Student: How does a binder hold a surface that mixes acidic loops, arginines, exposed hydrophobic side chains and an open strand edge? That is the problem posed by this site on a GNAT family N-acetyltransferase from Actinomycetes.

The target sequence is: MPSPRGDFGATVVEVELSRDYDPAAARLPGMALGTRRLVGPCGETVAGWYAAGARHARLAHPVDLCADADARAARSLLLVRELTARGIAVDWTARCRDGCHGGDLFTHLCPPSRLDGDATGTVAARWRAAFFLGRCVYRRGPGFVEVRDRRSGALEVVTIDEPGHLAAIAPLAEGVAATAVPADVRRDLVGAHLVAEQAGHLWWLPTRAHRWPFPALIV

The starting 68-residue minibinder is: GIRRERFSPDDDSEFGIYYRTQRAAHDIILSLRPIKRIIRESGNSKLYKVAKQIRQIIDEIKEEYFGF

The two are predicted to dock like this:
């Protein structure tokens, strides 16, 4: 039986990168960055891609949104979260079965270009209408994390400052076996809609803000 | 635990202003992408500098309003 952490982190996700938000620009000299593989920590990897000029990403494989999906689908969701956090345009196909599309849980992530299993197109249309950069975002401060979450229609501000809860966020950001998260921490974070479960792993949903935005008006 | 507070998206508080600002910045980014494509697809190389400037504006809006 594969270990949840080791096999999860070794799962390969392929993405085609280019330097322009418009993928048609990849035909111009110097604009295509080629196929890259997500190996290792997702946040650091995407930060490196952004620093190298990545502005558009196409995921190579459809992503099953259901909780019983495989590790590649789960790692792909972490990738979409990190790409969304950097405002990188993401072209991806998602799949859902019998309502396993997550409802509002994922509407802060860049919407998929296609959502297979959405027979009426209603779920995809709602996701596109709801999405904007920063719809569910967090920051780290001294001894705390603050989440600003608009997925419910109202703004919910969640402050996390207990050491056990704080310590869980970094592992959750990369996906951590559900059994490794203390029960009280898991209960609080699931109840606040800050984590989801895929492939037996819990993962942190909010997108990261690396610095305070426009300080005169925003913070 | 954790502490939770709820705010109206339409109020005049710092958070309401933050929400409306984030929405406006996102809408500007979405509007700029098609314009950039039209310029680039025109085949007019003299306009490619403008297309590059638009990409830079998108990057600046993202960094200023979304904390990249």

Tutor: Every structure here is a model, and every effect on binding is predicted from those models rather than measured. The binder's short strand pairs with target L155, V157 and T159. Its first helix runs past target F131 and F132 toward the acidic D20 and D22, while its second helix covers target Y21.

Student: Is G1R+K62D beneficial, detrimental or neutral?

Tutor: Detrimental, by prediction. In the parent, G1 makes a backbone hydrogen bond to target E162, and K62 hydrogen-bonds to target Y21 and the R86 backbone. The mutant cannot be placed reliably, so its contacts offer no explanation, and neither mutation can be blamed alone. The starting design remains the parent.

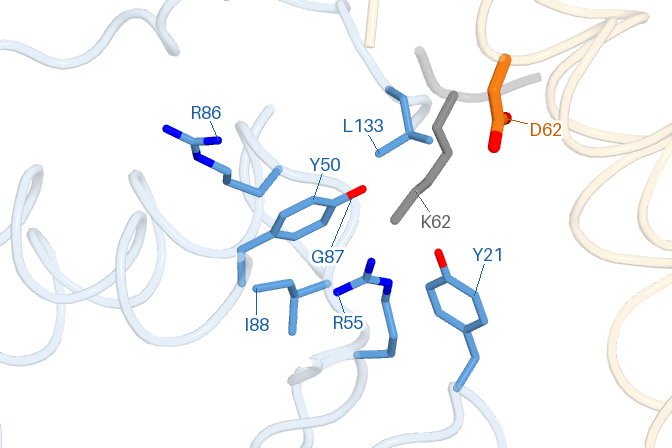
K62D near target Y21, R55 and R86, with the old side chain gray, the new one orange and target residues blue. Here and below, any dashes link polar atoms that lie close in one sampled model; the description keeps to bonds found in a majority of the models.

Student: What is the expected binding outcome of Y18Q?

Tutor: Probably improved binding. On the first helix, tyrosine rests against target R148, P213 and I218, whereas glutamine hydrogen-bonds to R148. A neutral amide may suit that arginine, although contacts also shift elsewhere. This mutant becomes the parent.

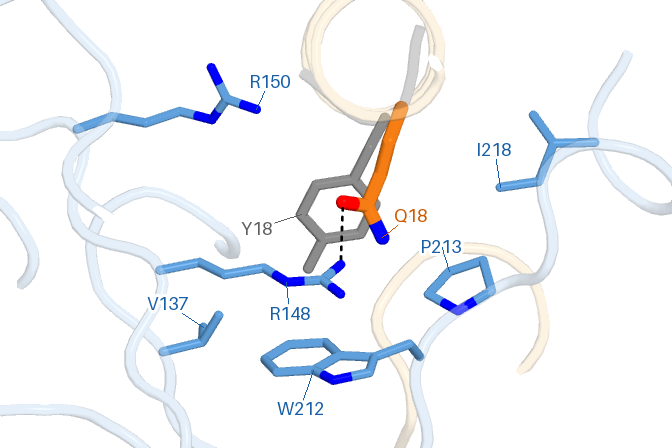
Y18Q beside target R148, P213 and I218.

Student: Weaker or stronger with F68M?

Tutor: Stronger, as modelled. The parent's terminal phenylalanine touches only target R86, while methionine also reaches A85, G87 and L133. A flexible hydrophobic chain plausibly follows this surface better than a rigid ring. F68M is carried forward.

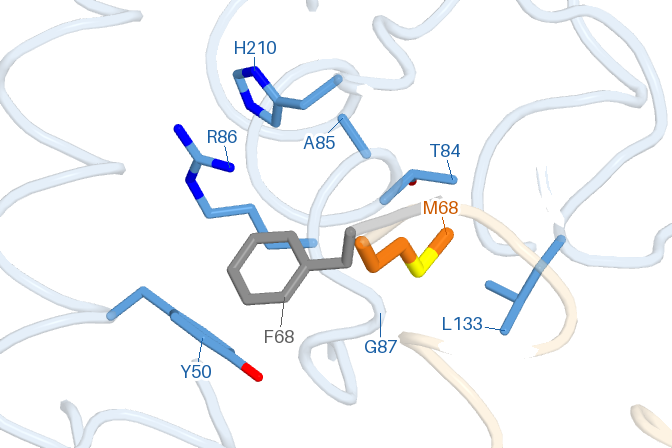
F68M among target A85, R86, G87 and L133.

Student: Which label fits R40Q+E63N?

Tutor: Neutral, by prediction. Glutamine gives up the first helix's R40 salt bridges to target D20 and D22, keeping only contact with A25. On the second helix, N63 turns a marginal contact with target R211 into a hydrogen bond. The effects may cancel, or both may be small. The parent stays.

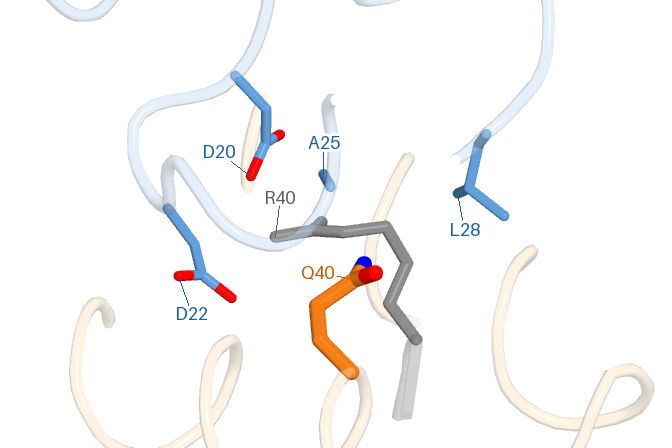
R40Q facing target D20, D22 and A25.

Student: What should I expect from K62H?

Tutor: Probably unchanged binding, so it is not kept. Histidine still lies against target Y21 and G87 but loses lysine's hydrogen bonds to Y21, Y50 and the R86 backbone. Removing a positive charge near target R55 may compensate.

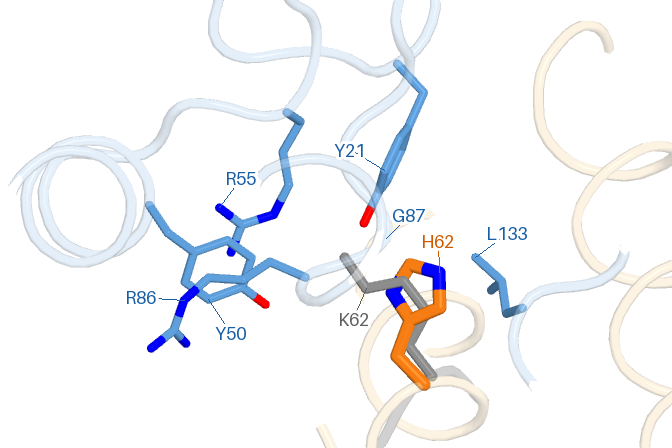
K62H near target Y21, Y50, R55 and G87.

Student: Does H26L make binding weaker or stronger?

Tutor: Much weaker, in the prediction. Histidine, midway along the first helix, nestles against target F131 and F132, while leucine only grazes F132 and L133. A flat ring probably fits these aromatic neighbours in a way that a branched chain cannot, however hydrophobic. H26 stays.

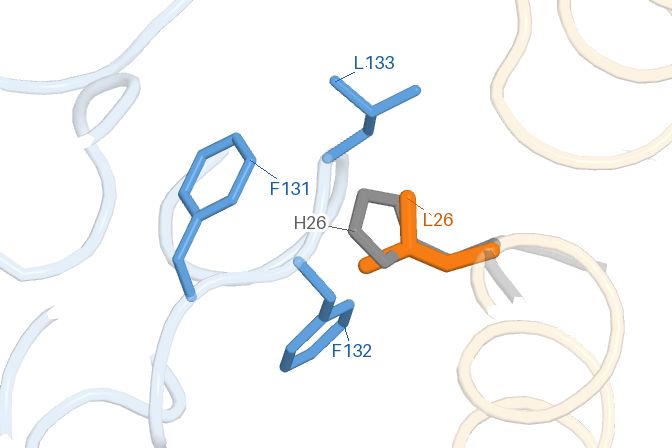
H26L beside target F131, F132 and L133.

Student: How would you classify P9L+R40Y?

Tutor: Predicted to be highly beneficial. In the loop after the binder's strand, proline touches target G153 and A154, whereas leucine reaches R150, A154 and L155. Y40 replaces arginine's salt bridges with a hydrogen bond to target D20 and lies across D20, D22, A24, A25 and L28. Broader packing at both sites may explain the gain, but the credit cannot be divided. Both mutations enter the parent.

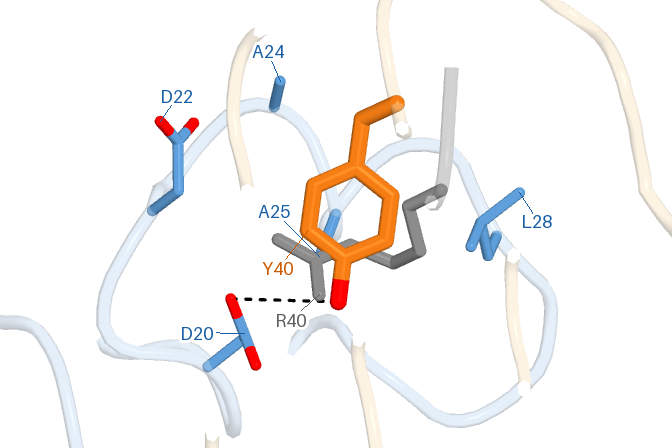
R40Y with target D20, D22, A24, A25 and L28.

Student: What is the likely outcome of F15V?

Tutor: Binding is expected to stay about the same. Both side chains reach target L155 from the first helix, suggesting that this contact needs no ring. The parent keeps F15.

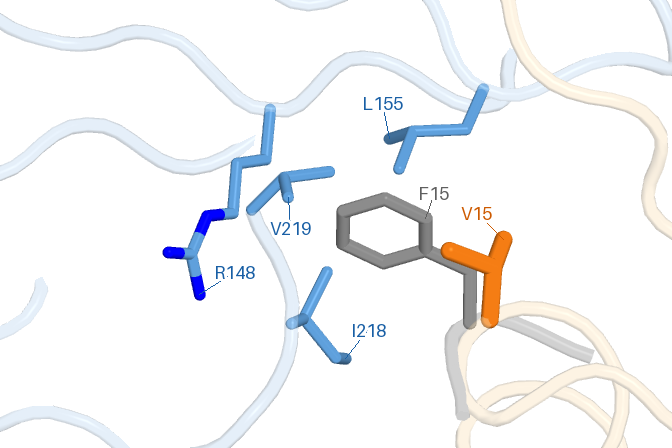
F15V near target R148 and L155.

Student: Weaker or stronger with Q22M?

Tutor: Neither, as computed. Methionine keeps the first helix's contact with target F132 and trades a hydrogen bond to R150 for packing against G134 and R150. The exchange appears even, and Q22 stays.

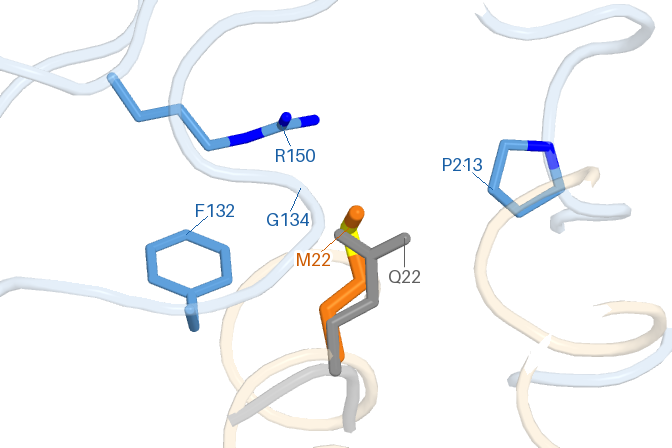
Q22M beside target F132, G134 and R150.

Student: Is R33K beneficial, detrimental or neutral?

Tutor: Neutral in the model, and not adopted. This first-helix arginine only skims target Y21, D22 and A89, and lysine skims the latter two with the same charge. There seems little to lose.

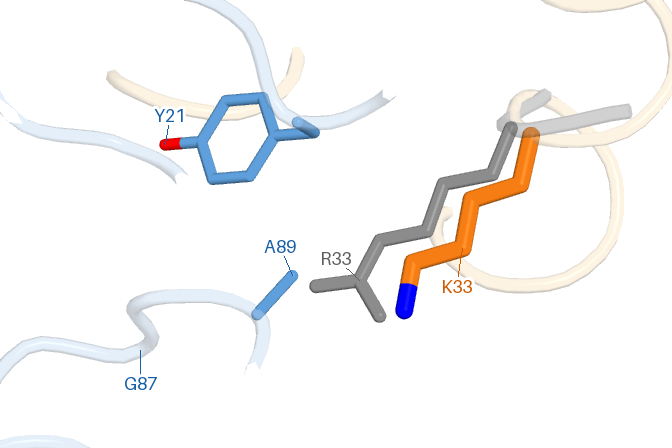
R33K near target Y21 and A89.

Student: What is expected of R4K, on the strand?

Tutor: Probably unchanged binding. Arginine forms a salt bridge with target E156, hydrogen-bonds to the G191 backbone and touches V158 and A192. Lysine retains only the V158 contact. Those losses don't explain a tie, though backbone pairing may do most of the strand's work. R4 stays.

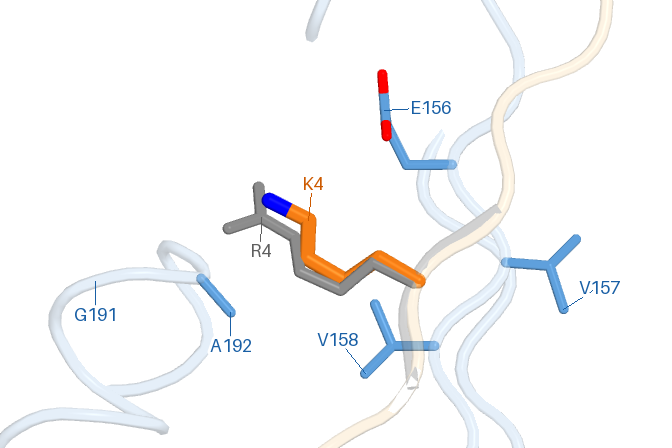
R4K alongside target E156, V158 and A192.

Student: Does D59E weaken or strengthen binding?

Tutor: Neither, by prediction. From the second helix, both acids hydrogen-bond to target Y21 and form a salt bridge with target R55. The longer glutamate adds packing and a hydrogen bond to target Y50 without evident benefit, so D59 remains.

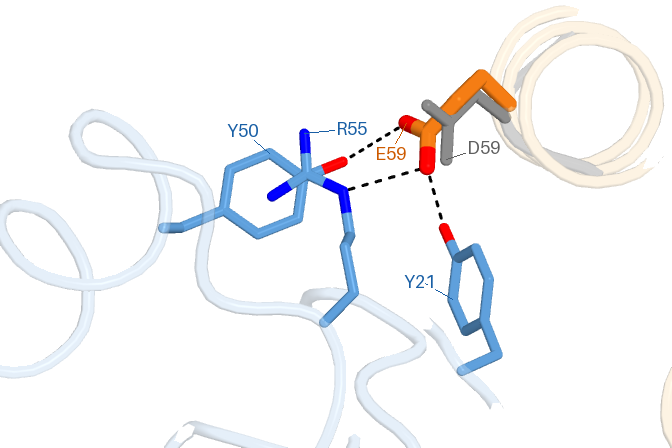
D59E facing target Y21, Y50 and R55.

Student: Which label does E14Q get?

Tutor: Neutral, as modelled. At this position early in the first helix, neither side chain holds a lasting contact with the target, which may be why the charge matters little. The parent is unchanged.

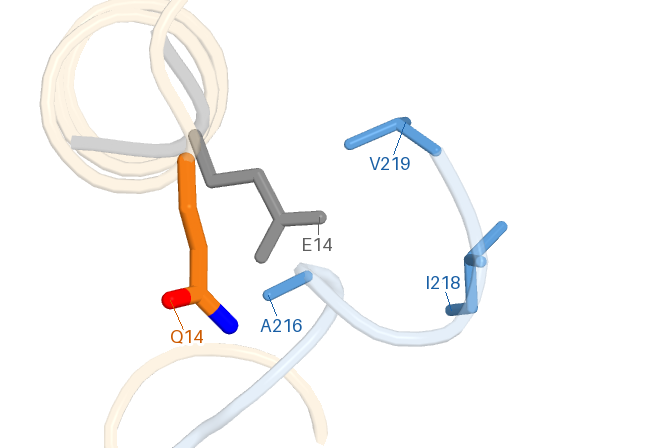
E14Q near target A216, I218 and V219.

Student: And the expected outcome of E14W?

Tutor: Probably unchanged binding. Tryptophan reaches target I218, where glutamate has no steady partner, but that peripheral contact apparently adds little. E14 stays.

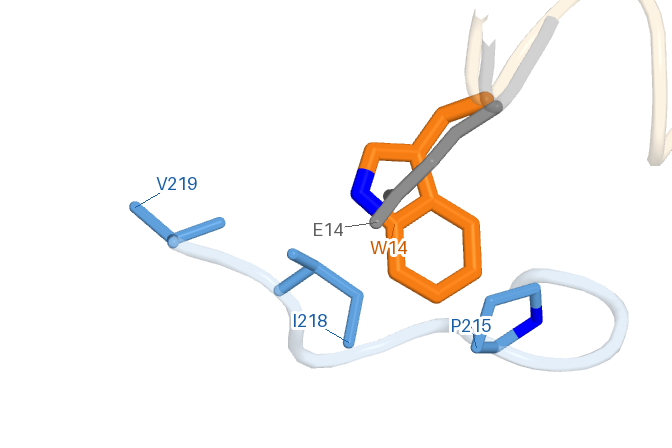
E14W near target P215, I218 and V219.

Student: Weaker or stronger with D59N?

Tutor: Neither, in the prediction. Asparagine keeps the hydrogen bond to target Y21 and replaces the salt bridge to target R55 with another hydrogen bond. A polar partner seems sufficient, charged or not. The parent keeps aspartate.

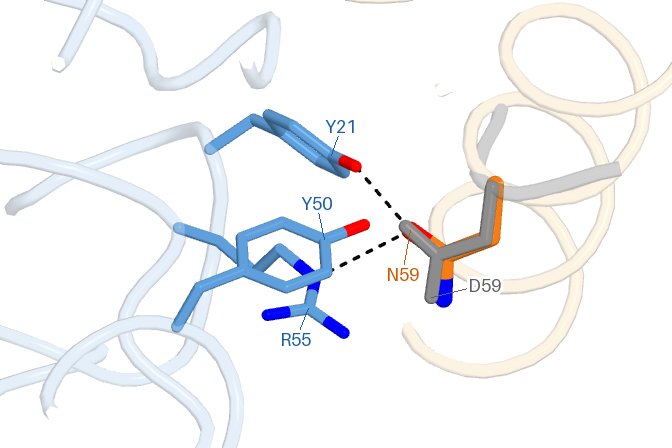
D59N beside target Y21, Y50 and R55.

Student: How would you label Q18W?

Tutor: Computed as neutral, so Q18 stays. In the current parent, glutamine only brushes target R148, R150, P213 and F214, while tryptophan settles against P213, I218 and V219. Since this large ring is tolerated, glutamine's earlier advantage over tyrosine is hard to attribute to size alone.

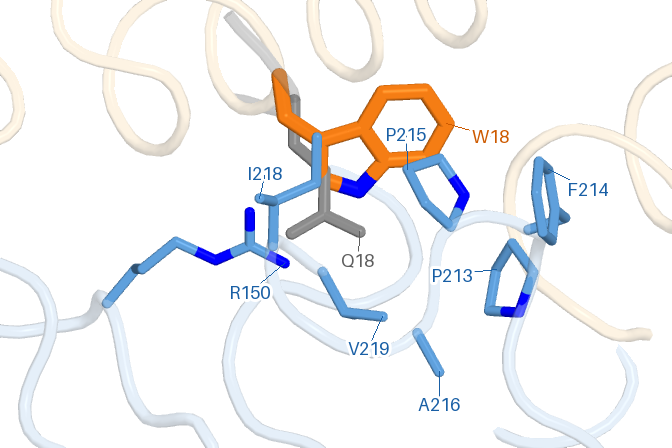
Q18W among target P213, I218 and V219.

Student: What should Q22R+Y40E do to binding?

Tutor: It is predicted to diminish it greatly. E40 loses tyrosine's broad packing and hydrogen bond, and puts a negative charge beside target D20 and D22. R22 gains hydrogen bonds to the backbone of target L133 and I218, but sets a positive charge near target R150, glutamine's former partner. Either repulsion, or the lost packing, could be responsible. Neither mutation is kept.

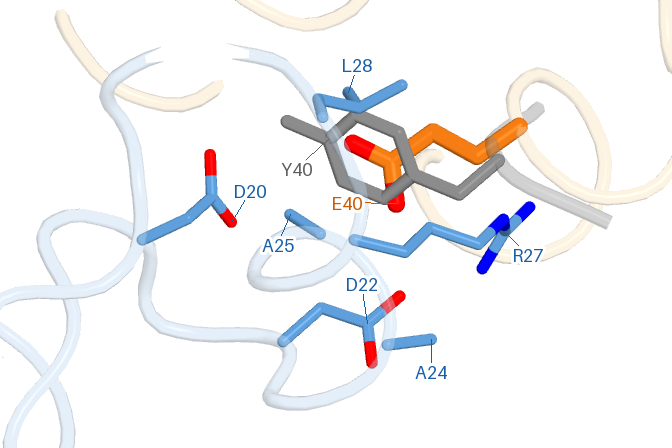
Y40E facing target D20, D22, A25 and L28.

Student: Is the binder weaker or stronger with F15W?

Tutor: Neither, as modelled. Tryptophan keeps phenylalanine's contact with target L155 and adds R148. Together with valine, this suggests that hydrophobic side chains of quite different sizes serve here. F15 stays.

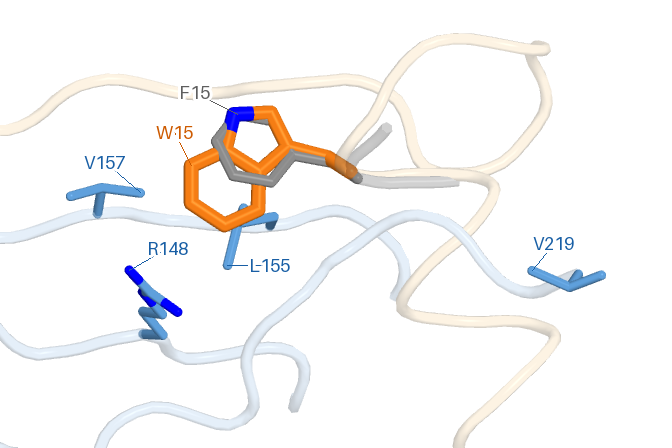
F15W beside target R148, L155 and V157.

Student: Which design comes out best overall?

Tutor: The one carrying P9L+Y18Q+R40Y+F68M. It is predicted to bind far better than the start, and its interface is modelled with confidence.

Its sequence is: GIRRERFSLDDDSEFGIQYRTQRAAHDIILSLRPIKRIIYESGNSKLYKVAKQIRQIIDEIKEEYFGM

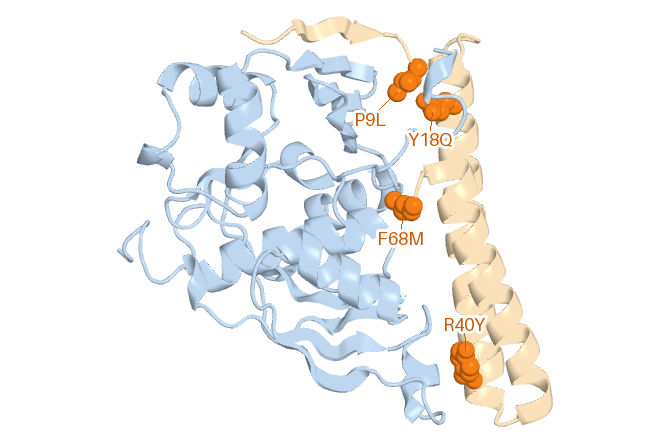
The whole complex, with the target pale blue, the binder pale orange and the side chains that differ from the start as orange spheres.

Student: So what does this target want from a binder?

Tutor: The predictions favor a strand paired with target L155, V157 and T159, backed by helices that cover the exposed aromatics. They favor keeping binder H26 against target F131 and F132. As a pair, they favor leucine at binder position 9, beside target A154 and L155, and tyrosine at binder position 40, across the patch from target D20 to L28. Flexible methionine is preferred to phenylalanine at binder position 68, and glutamine to tyrosine at 18, where tryptophan is also tolerated.

Around target Y21, binder position 59 accepts an acid or an amide, and 62 accepts lysine or histidine. Binder positions 4, 14, 15, 22 and 33 tolerate the single mutations tried, and extra contacts there bring no clear predicted gain.

The predictions disfavor leucine at binder position 26, the combination G1R+K62D, and Q22R+Y40E, which places like charges beside target R150 and the acidic D20 and D22.